How does a small protein hold on to a surface that is partly greasy and partly charged? That was the problem posed by this site on a tyrosine-specific protein phosphatase domain-containing protein from Synergistetes bacterium ADurb.BinA166. Its helices displayed valines and aromatic rings alongside lysines and arginines, and a neighboring loop offered polar backbone groups.

The target's sequence: MELALHSTSTADEVCKGLWMGGCPPPDFPVQQHFDCLVLTAREYQVPELFPRVRVVRVALNDDGSPMTKAEAVEAVRAAGRIIRWLNGGLKVLVTCFAGRNRSGLVTALVLCKGMGVSPDLAIGAIRAARGHEAFRNSYFETFLRAYCGRT

The starting minibinder, 66 residues long: MKTKFEKEWEKLKKRFKKELEEFYKSPEYKKAKASGDGGDAAEELFLDLIFDRYQRGVKFLEKVQK

Predicted complex (target, then binder):
């Protein structure tokens, strides 16, 4: 499923209730479509712009540096929270700036941790929903594969 | 014939797999899992293992990109 956020930006459903997208514009009615919003871009941590939905913050960089341990812990904890929300029937939008890499890492962790799928299958599902340029950060891929432990 | 780098990477992957298998069998993990804290202690142990493996994987990633 696909939802237009902006004339040039979408949110896309990766699996039931789990959506990925770019940062919603301030005037986009997030609460009409989603129960929860996960902000994964460090530079866009403004939950006050979305007062009518439950907001979780995961402040990740996508600047060509390796993940810090704090970032890894935050991403995994957020994935656990998202899994509980999905099991409760809630709809969750996971966003970063472009809706490609940082939101992709958190979404992939949800798929692997919550559904037991392989990293290859999780990345494939994300790319099927968001396009071939999604999930292209090599440090995030390295972490995902270390986390899943199936190499 | 595999390169020296490829041989080292395969050894690292085998070690990751073995460490994970041993972690899930470990008394420390089983005790943490049974503790009744909602899994927090077990997750913390797992993340310590995972982040160490991640850092070793990053070293190999950066060697390939040189």
């Amino acid at each position: 499923m696909e939802l237009a956020l902006h004339s040039t930006s979408t949110a896309d459903e990766v699996c039931k209730g789990l959506w990925m997208g770019g940062c919603p514009p301030p005037d986009f009615p997030v609460q009409q479509h989603f129960d929860c919003l996960v902000l994964t871009a460090r530079e866009y941590q403004v939950p006050e712009l979305f007062p009518r939905v439950r907001v979780v913050r995961v402040a990740l960089n996508d600047d060509g540096s390796p993940m810090t341990k704090a970032e890894a812990v935050e991403a995994v904890r957020a994935a656990g929270r998202i899994i509980r929300w999905l099991n409760g029937g809630l709809k969750v939008l996971v966003t970063c700036f472009a809706g490609r890499n940082r939101s992709g890492l958190v979404t992939a962790l949800v798929l692997c941790k919550g559904m037991g799928v392989s990293p290859d299958l999780a990345i494939g599902a994300i790319r099927a929903a968001r396009g071939h340029e999604a999930f292209r950060n090599s440090y995030f891929e390295t972490f995902l594969r270390a986390y899943c432990g199936r190499t | 014939m595999k390169t020296k780098f490829e041989k080292e990477w395969e050894k690292l992957k085998k070690r990751f797999k073995k460490e994970l298998e041993e972690f899930y069998k470990s008394p420390e993990y089983k005790k943490a899992k049974a503790s009744g804290d909602g899994g927090d202690a077990a997750e913390e142990l797992f993340l310590d293992l995972i982040f160490d493996r991640y850092q070793r994987g990053v070293k190999f990633l950066e060697k390939v990109q040189k």

All the structures and outcomes here were predicted by computer, and none was measured. At the start, the binder's third helix lay across the site. Its L47 rested on the target's V73 and V76, F51 and Y54 reached the loop around target M67, and D48 formed a salt bridge with target K69. This binder was our current lead as the replacements began.

## Design 1: L20Y

The L20Y variant was predicted to bind the target about as well as the current lead. In the binder's first helix, leucine had only grazed target G149. Tyrosine hydrogen-bonded to the backbone of target A146 and lay against R150, but the extra contacts brought no clear gain, and leucine stayed.

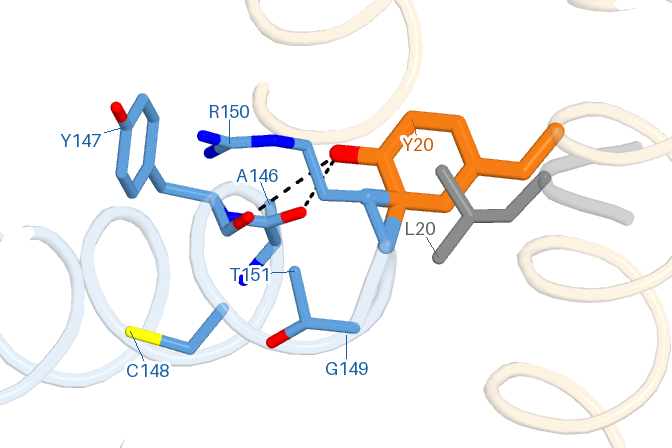
L20Y near target A146, G149 and R150, with the old side chain gray, the new one orange and the target's residues blue. The close-ups each come from a single predicted structure, whose polar contacts are dashed; only those that persist from model to model count as bonds in the text.

## Design 2: Y54E

According to the prediction, Y54E made the binder worse at holding the target. The third-helix tyrosine had packed against target M67, T142 and F143 while hydrogen-bonding to the M67 backbone. The glutamate variant could not be placed reliably; a charge was probably a poor match for those largely nonpolar neighbors.

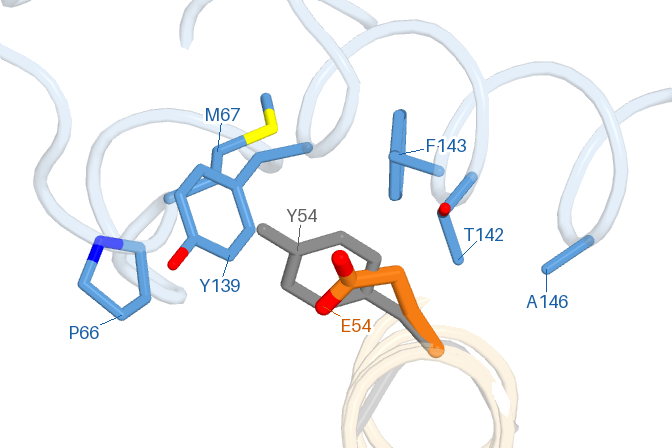
Y54E with target M67, T142 and F143.

## Design 3: Y54L

Here's what Y54L did to this binder: it lowered the predicted affinity. Again, no trustworthy complex emerged. Leucine is hydrophobic, so greasiness alone seemed insufficient. It lacks both the broad ring and the hydroxyl with which tyrosine could reach the target's M67 backbone.

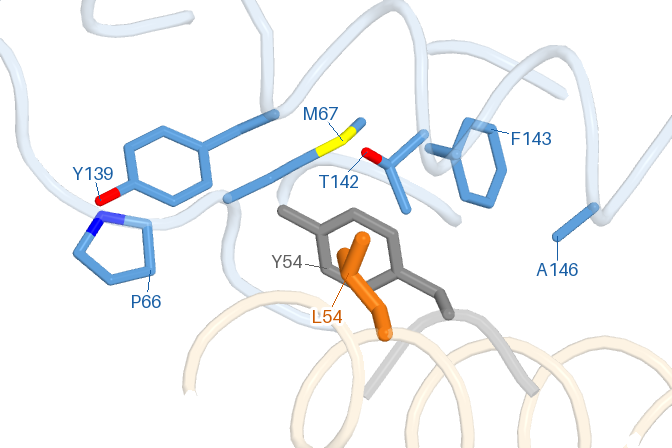
Y54L beside target M67, T142 and F143.

## Design 4: Y54I

In mutant Y54I, computed target binding was diminished, and the binding geometry was uncertain. Isoleucine shares leucine's limitations and branches closer to the backbone. Together, these replacements suggested that the position needed tyrosine's combination of reach, flat surface and hydrogen bonding, so Y54 remained.

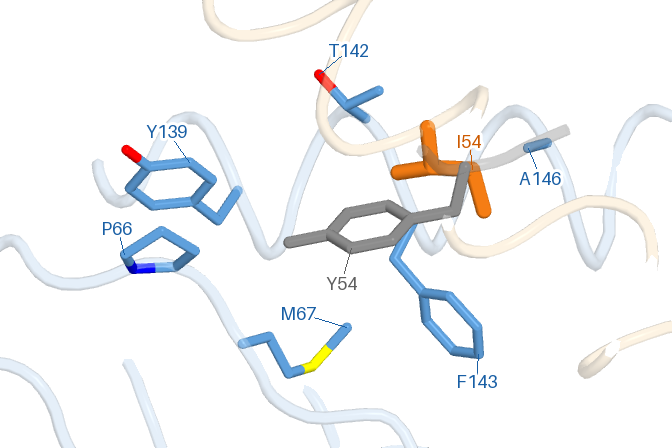
Y54I among target M67, Y139, T142 and F143.

## Design 5: L20F and V58T

When L20F and V58T were modeled together, the complex was destabilized, with no dependable arrangement to inspect. Binder L20 had skimmed target G149, while V58, on the third helix, had rested on target P66 and Y139. Threonine may have been too polar there, but neither replacement was tested alone. Both were dropped.

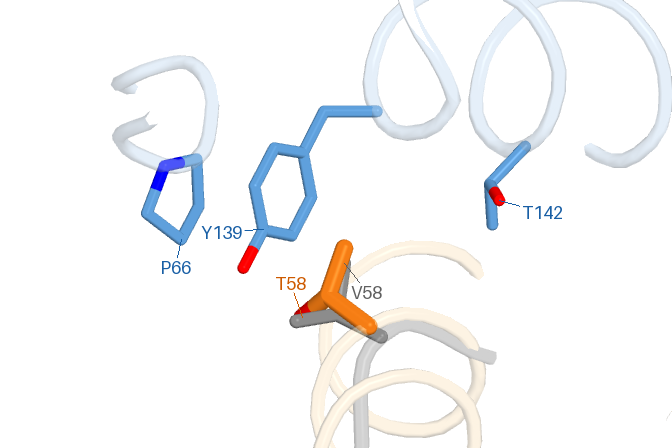
V58T near target P66, Y139 and T142.

## Design 6: G57H

The G57H variant was expected to bind about as well as the current lead. Like glycine, histidine merely brushed target T142 from the third helix. Binder Y54 gained a hydrogen bond to the target's Y139 backbone, and L61 moved from target S138 and Y139 to T142. These changes apparently balanced out, and glycine stayed.

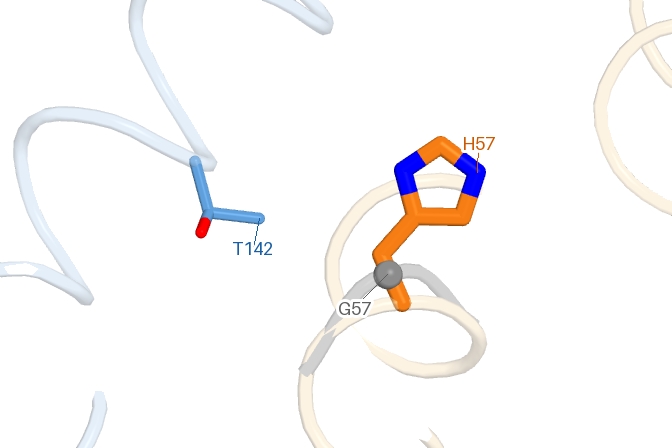
G57H next to target T142.

## Design 7: F51Y

By the prediction, F51Y made the binder better at holding the target. Phenylalanine had packed against target T68, K69 and A72. Tyrosine kept all of that and added hydrogen bonds to the backbone of M67 and K69. Its hydroxyl presumably found polar partners without disturbing the ring's fit. This design became the current lead.

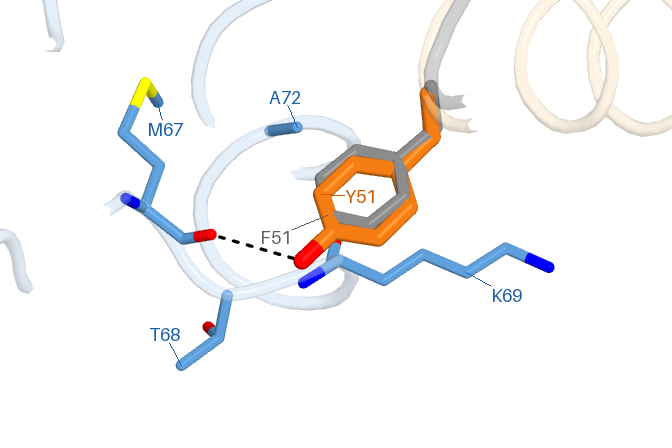
F51Y with target M67, T68, K69 and A72.

## Design 8: Y51H and Y54A

Combining Y51H with Y54A sharply lowered the predicted affinity. Both tyrosines had supplied packing and backbone hydrogen bonds at the target's M67 loop. With one ring shrunk and the other removed, the binder had no reliable placement. We could not divide the loss between them, and both tyrosines were retained.

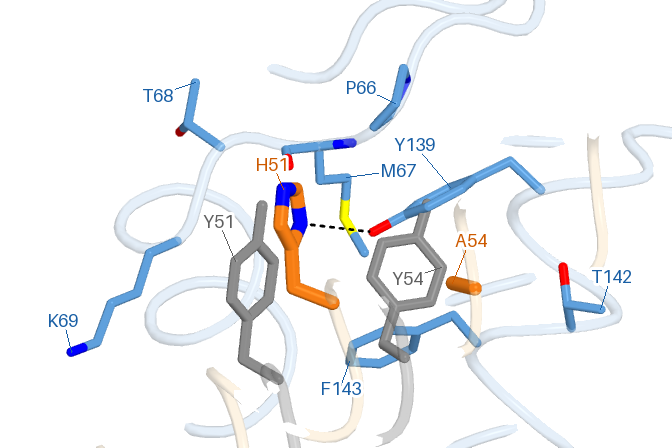
Y51H and Y54A near target M67, K69, T142 and F143.

## Design 9: E43Y

For mutant E43Y, modeled binding was diminished. This third-helix glutamate had only lightly touched target V76 and R77, and the tyrosine variant gave no credible structure. Removing a negative charge near a basic part of the target may have hurt, as may the added bulk. Glutamate stayed.

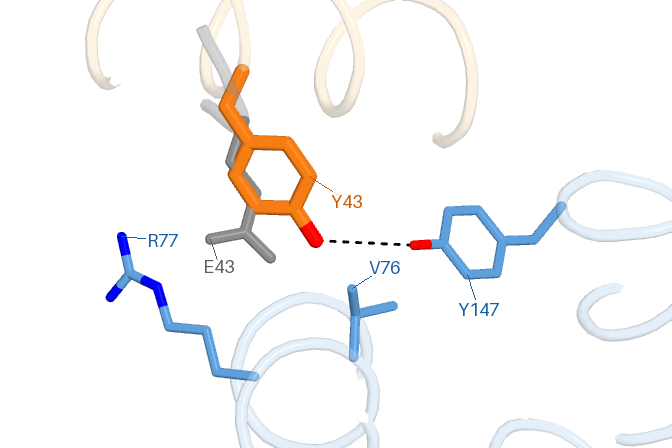
E43Y near target V76, R77 and Y147.

## Design 10: Q55L

When Q55L was modeled, the complex was strongly destabilized. Glutamine, on the third helix, had made no consistent contact with the target, and the leucine variant's position was uncertain. The contacts did not explain this loss, and the current lead was unchanged.

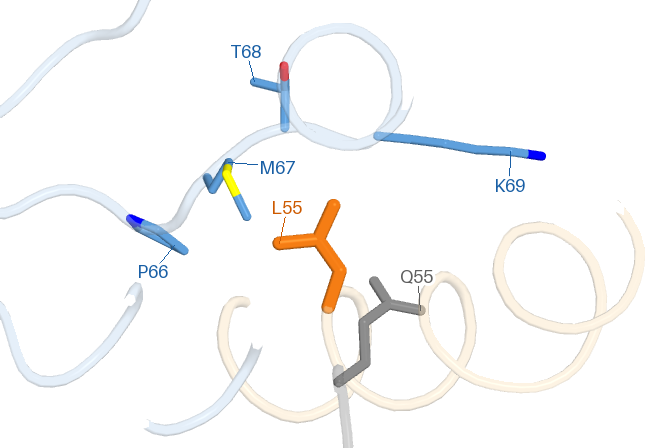
Q55L near the target's P66, M67, T68 and K69.

## Design 11: F46M and L61K

The variant with F46M and L61K, both on the third helix, was predicted to bind better. Phenylalanine had leaned on target Y147, whereas methionine found no lasting partner. Lysine exchanged leucine's packing on target S138 and Y139 for a hydrogen bond to T142. This comparison could not credit either replacement alone, and both entered the current lead.

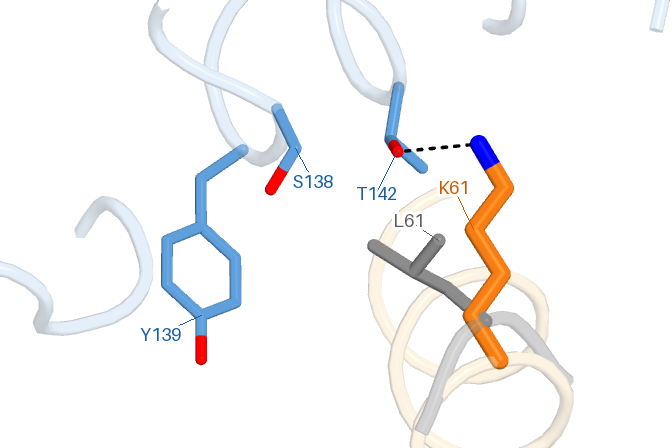
L61K with target S138, Y139 and T142.

## Design 12: L47Q

According to the prediction, L47Q made the binder much worse at holding the target. Leucine had nestled against target V73, V76 and Y147; with glutamine, no convincing complex formed in the model. A polar amide likely gained little from covering that hydrophobic patch while paying to shed its water. Leucine remained.

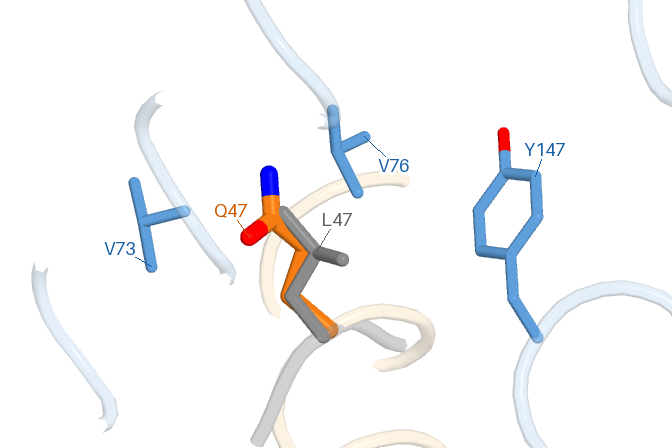
L47Q facing target V73, V76 and Y147.

## Design 13: K61L

Here's what the reversal K61L did: it lowered computed affinity. Packing on target S138 and Y139 returned, but the T142 hydrogen bond disappeared. Elsewhere, binder F16 met target A146 and L47 lost target Y147. Because M46 was still present, this design showed that lysine itself helped in that setting, plausibly through its hydrogen bond. We kept it.

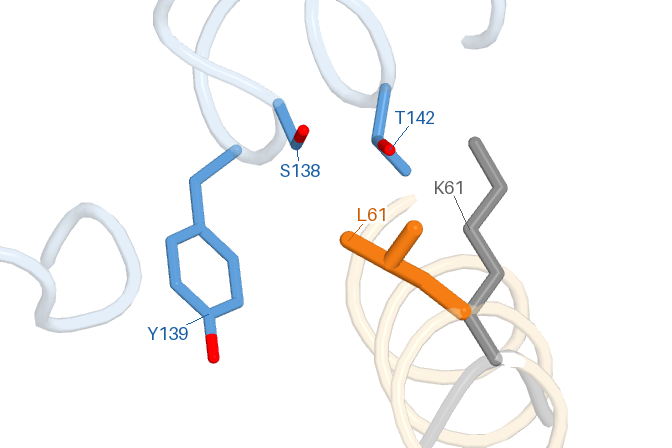
K61L beside target S138, Y139 and T142.

## Design 14: K13Q

In mutant K13Q, predicted binding was enhanced. Neither side chain held a steady contact with the target from this first-helix position, so direct interactions offered no explanation. Removing a positive charge might have eased the approach to a basic surface, though that was conjecture. Q13 joined the current lead.

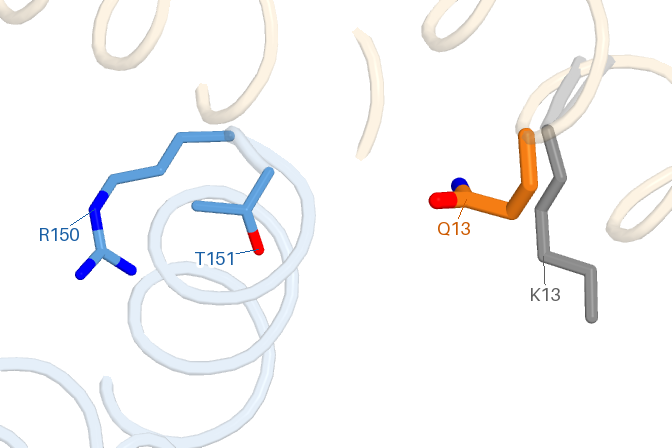
K13Q with target R150 and T151.

## Design 15: Y51H

When Y51H was modeled alone, the complex was greatly destabilized. Histidine still hydrogen-bonded to the backbone of target M67 and K69 and packed against T68 and K69, but it lost A72. The smaller, more polar ring apparently filled the space poorly, and hydrogen bonds could not compensate. Tyrosine stayed.

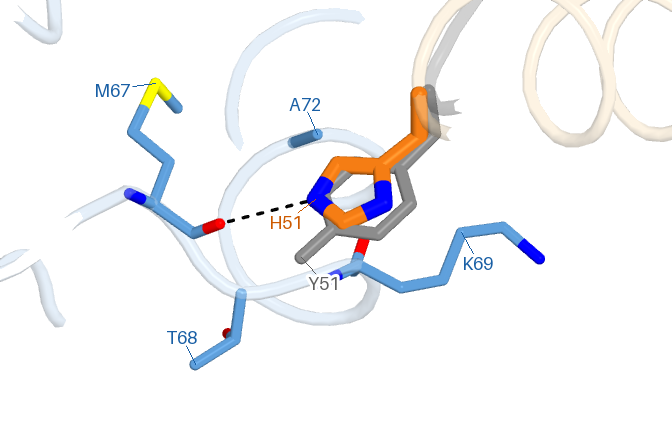
Y51H with target M67, T68, K69 and A72.

## Design 16: Y24L and Y51F

The variant carrying Y24L and Y51F was predicted to bind worse. In the first helix, Y24 had hydrogen-bonded to the backbone of target R150, whereas leucine made no stable contact. F51 packed against target M67, T68, K69 and A72 but lacked tyrosine's hydrogen bonds. The loss agreed with the earlier gain from F51Y, although Y24's share remained unknown. Neither replacement was kept.

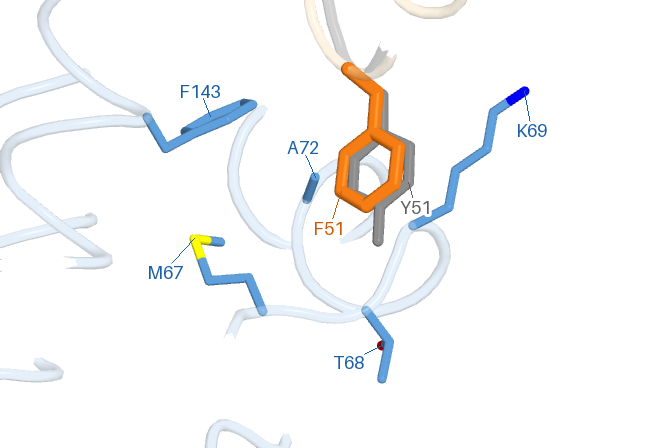
Y51F near target M67, K69, A72 and F143.

## Design 17: L47G

In the prediction, L47G left the binder far worse at holding the target. Glycine scarcely reached target V73 and V76, lost Y147, and the binder shifted. Binder G38, D40 and E43 picked up target R84, R81 and V76, respectively. However, L20 and Y24 let go of target R150, and E43 lost its salt bridge to target K113. As with glutamine, the result suggested that leucine's nonpolar bulk anchored the helix, and it stayed.

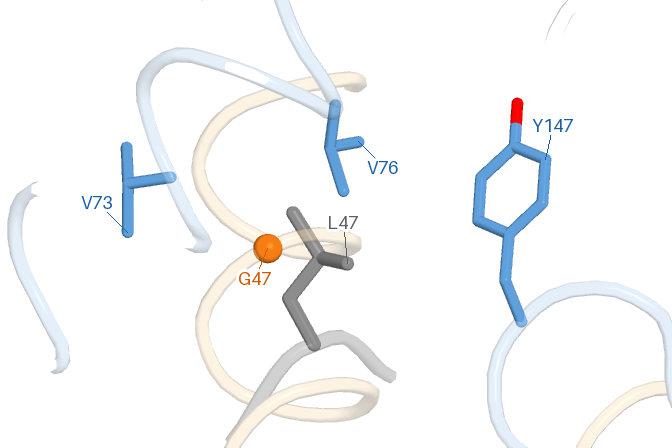
L47G opposite target V73, V76 and Y147.

## Design 18: E44K

Reversing a third-helix charge with E44K lowered predicted affinity. Both side chains made only glancing contact with target R77. Binder Q13 gained target T151, but L20 and Y24 lost target R150, and the salt bridge from binder E43 to target K113 broke. Repulsion between lysine and arginine may have unsettled the interface, so glutamate remained.

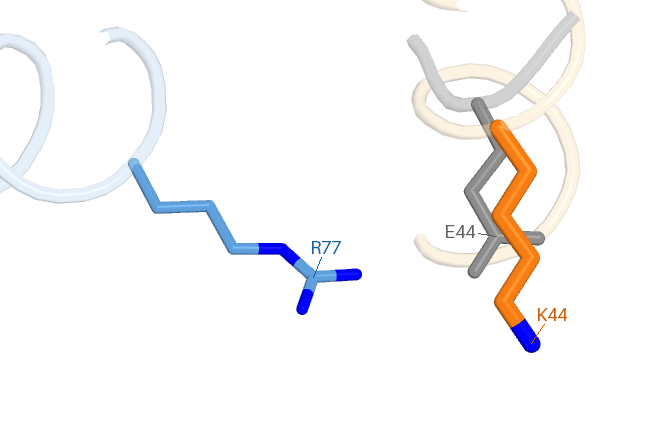
E44K next to target R77.

## Design 19: G57T

In mutant G57T, computed binding was enhanced. Threonine packed against target T142, which glycine had hardly reached. Binder R53 also gained packing on target A146 and a hydrogen bond to the G149 backbone, while Y54 lost contact with target Y139. A compact side chain seemed to fill the gap in a way histidine had not, and this design became the current lead.

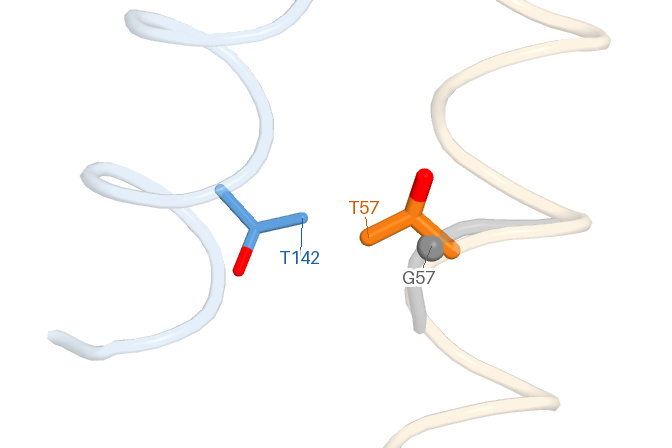
G57T beside target T142.

## What the target asked for

The best design overall carried K13Q, F46M, F51Y, G57T and L61K. It was predicted to bind far better than the starting binder, with a confidently modeled interface.

Its sequence: MKTKFEKEWEKLQKRFKKELEEFYKSPEYKKAKASGDGGDAAEELMLDLIYDRYQRTVKFKEKVQK

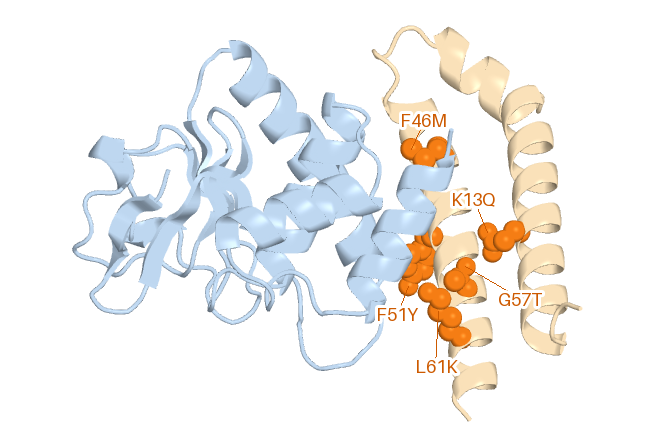
The final complex, with the target pale blue, the binder pale orange and the side chains that differ from the start as orange spheres.

The predictions favored a hydrophobic center on the binder's third helix, with L47 covering target V73, V76 and Y147, supported in the final model by M46 and I50. They favored tyrosines at binder positions 51 and 54, each combining ring packing with hydrogen bonds to the target's loop backbone. Around target T142, they preferred compact threonine at position 57 and hydrogen-bonding lysine at 61.

At the edges, binder E43, E44 and D48 ended up paired with target K113, R77 and K69, while Y24 hydrogen-bonded to the R150 backbone. Glutamines were preferred at binder positions 13 and 55, for reasons the contacts left open. The predictions argued against making position 47 polar or tiny, putting histidine at 51, giving up the ring at 54, or removing the acids at 43 and 44.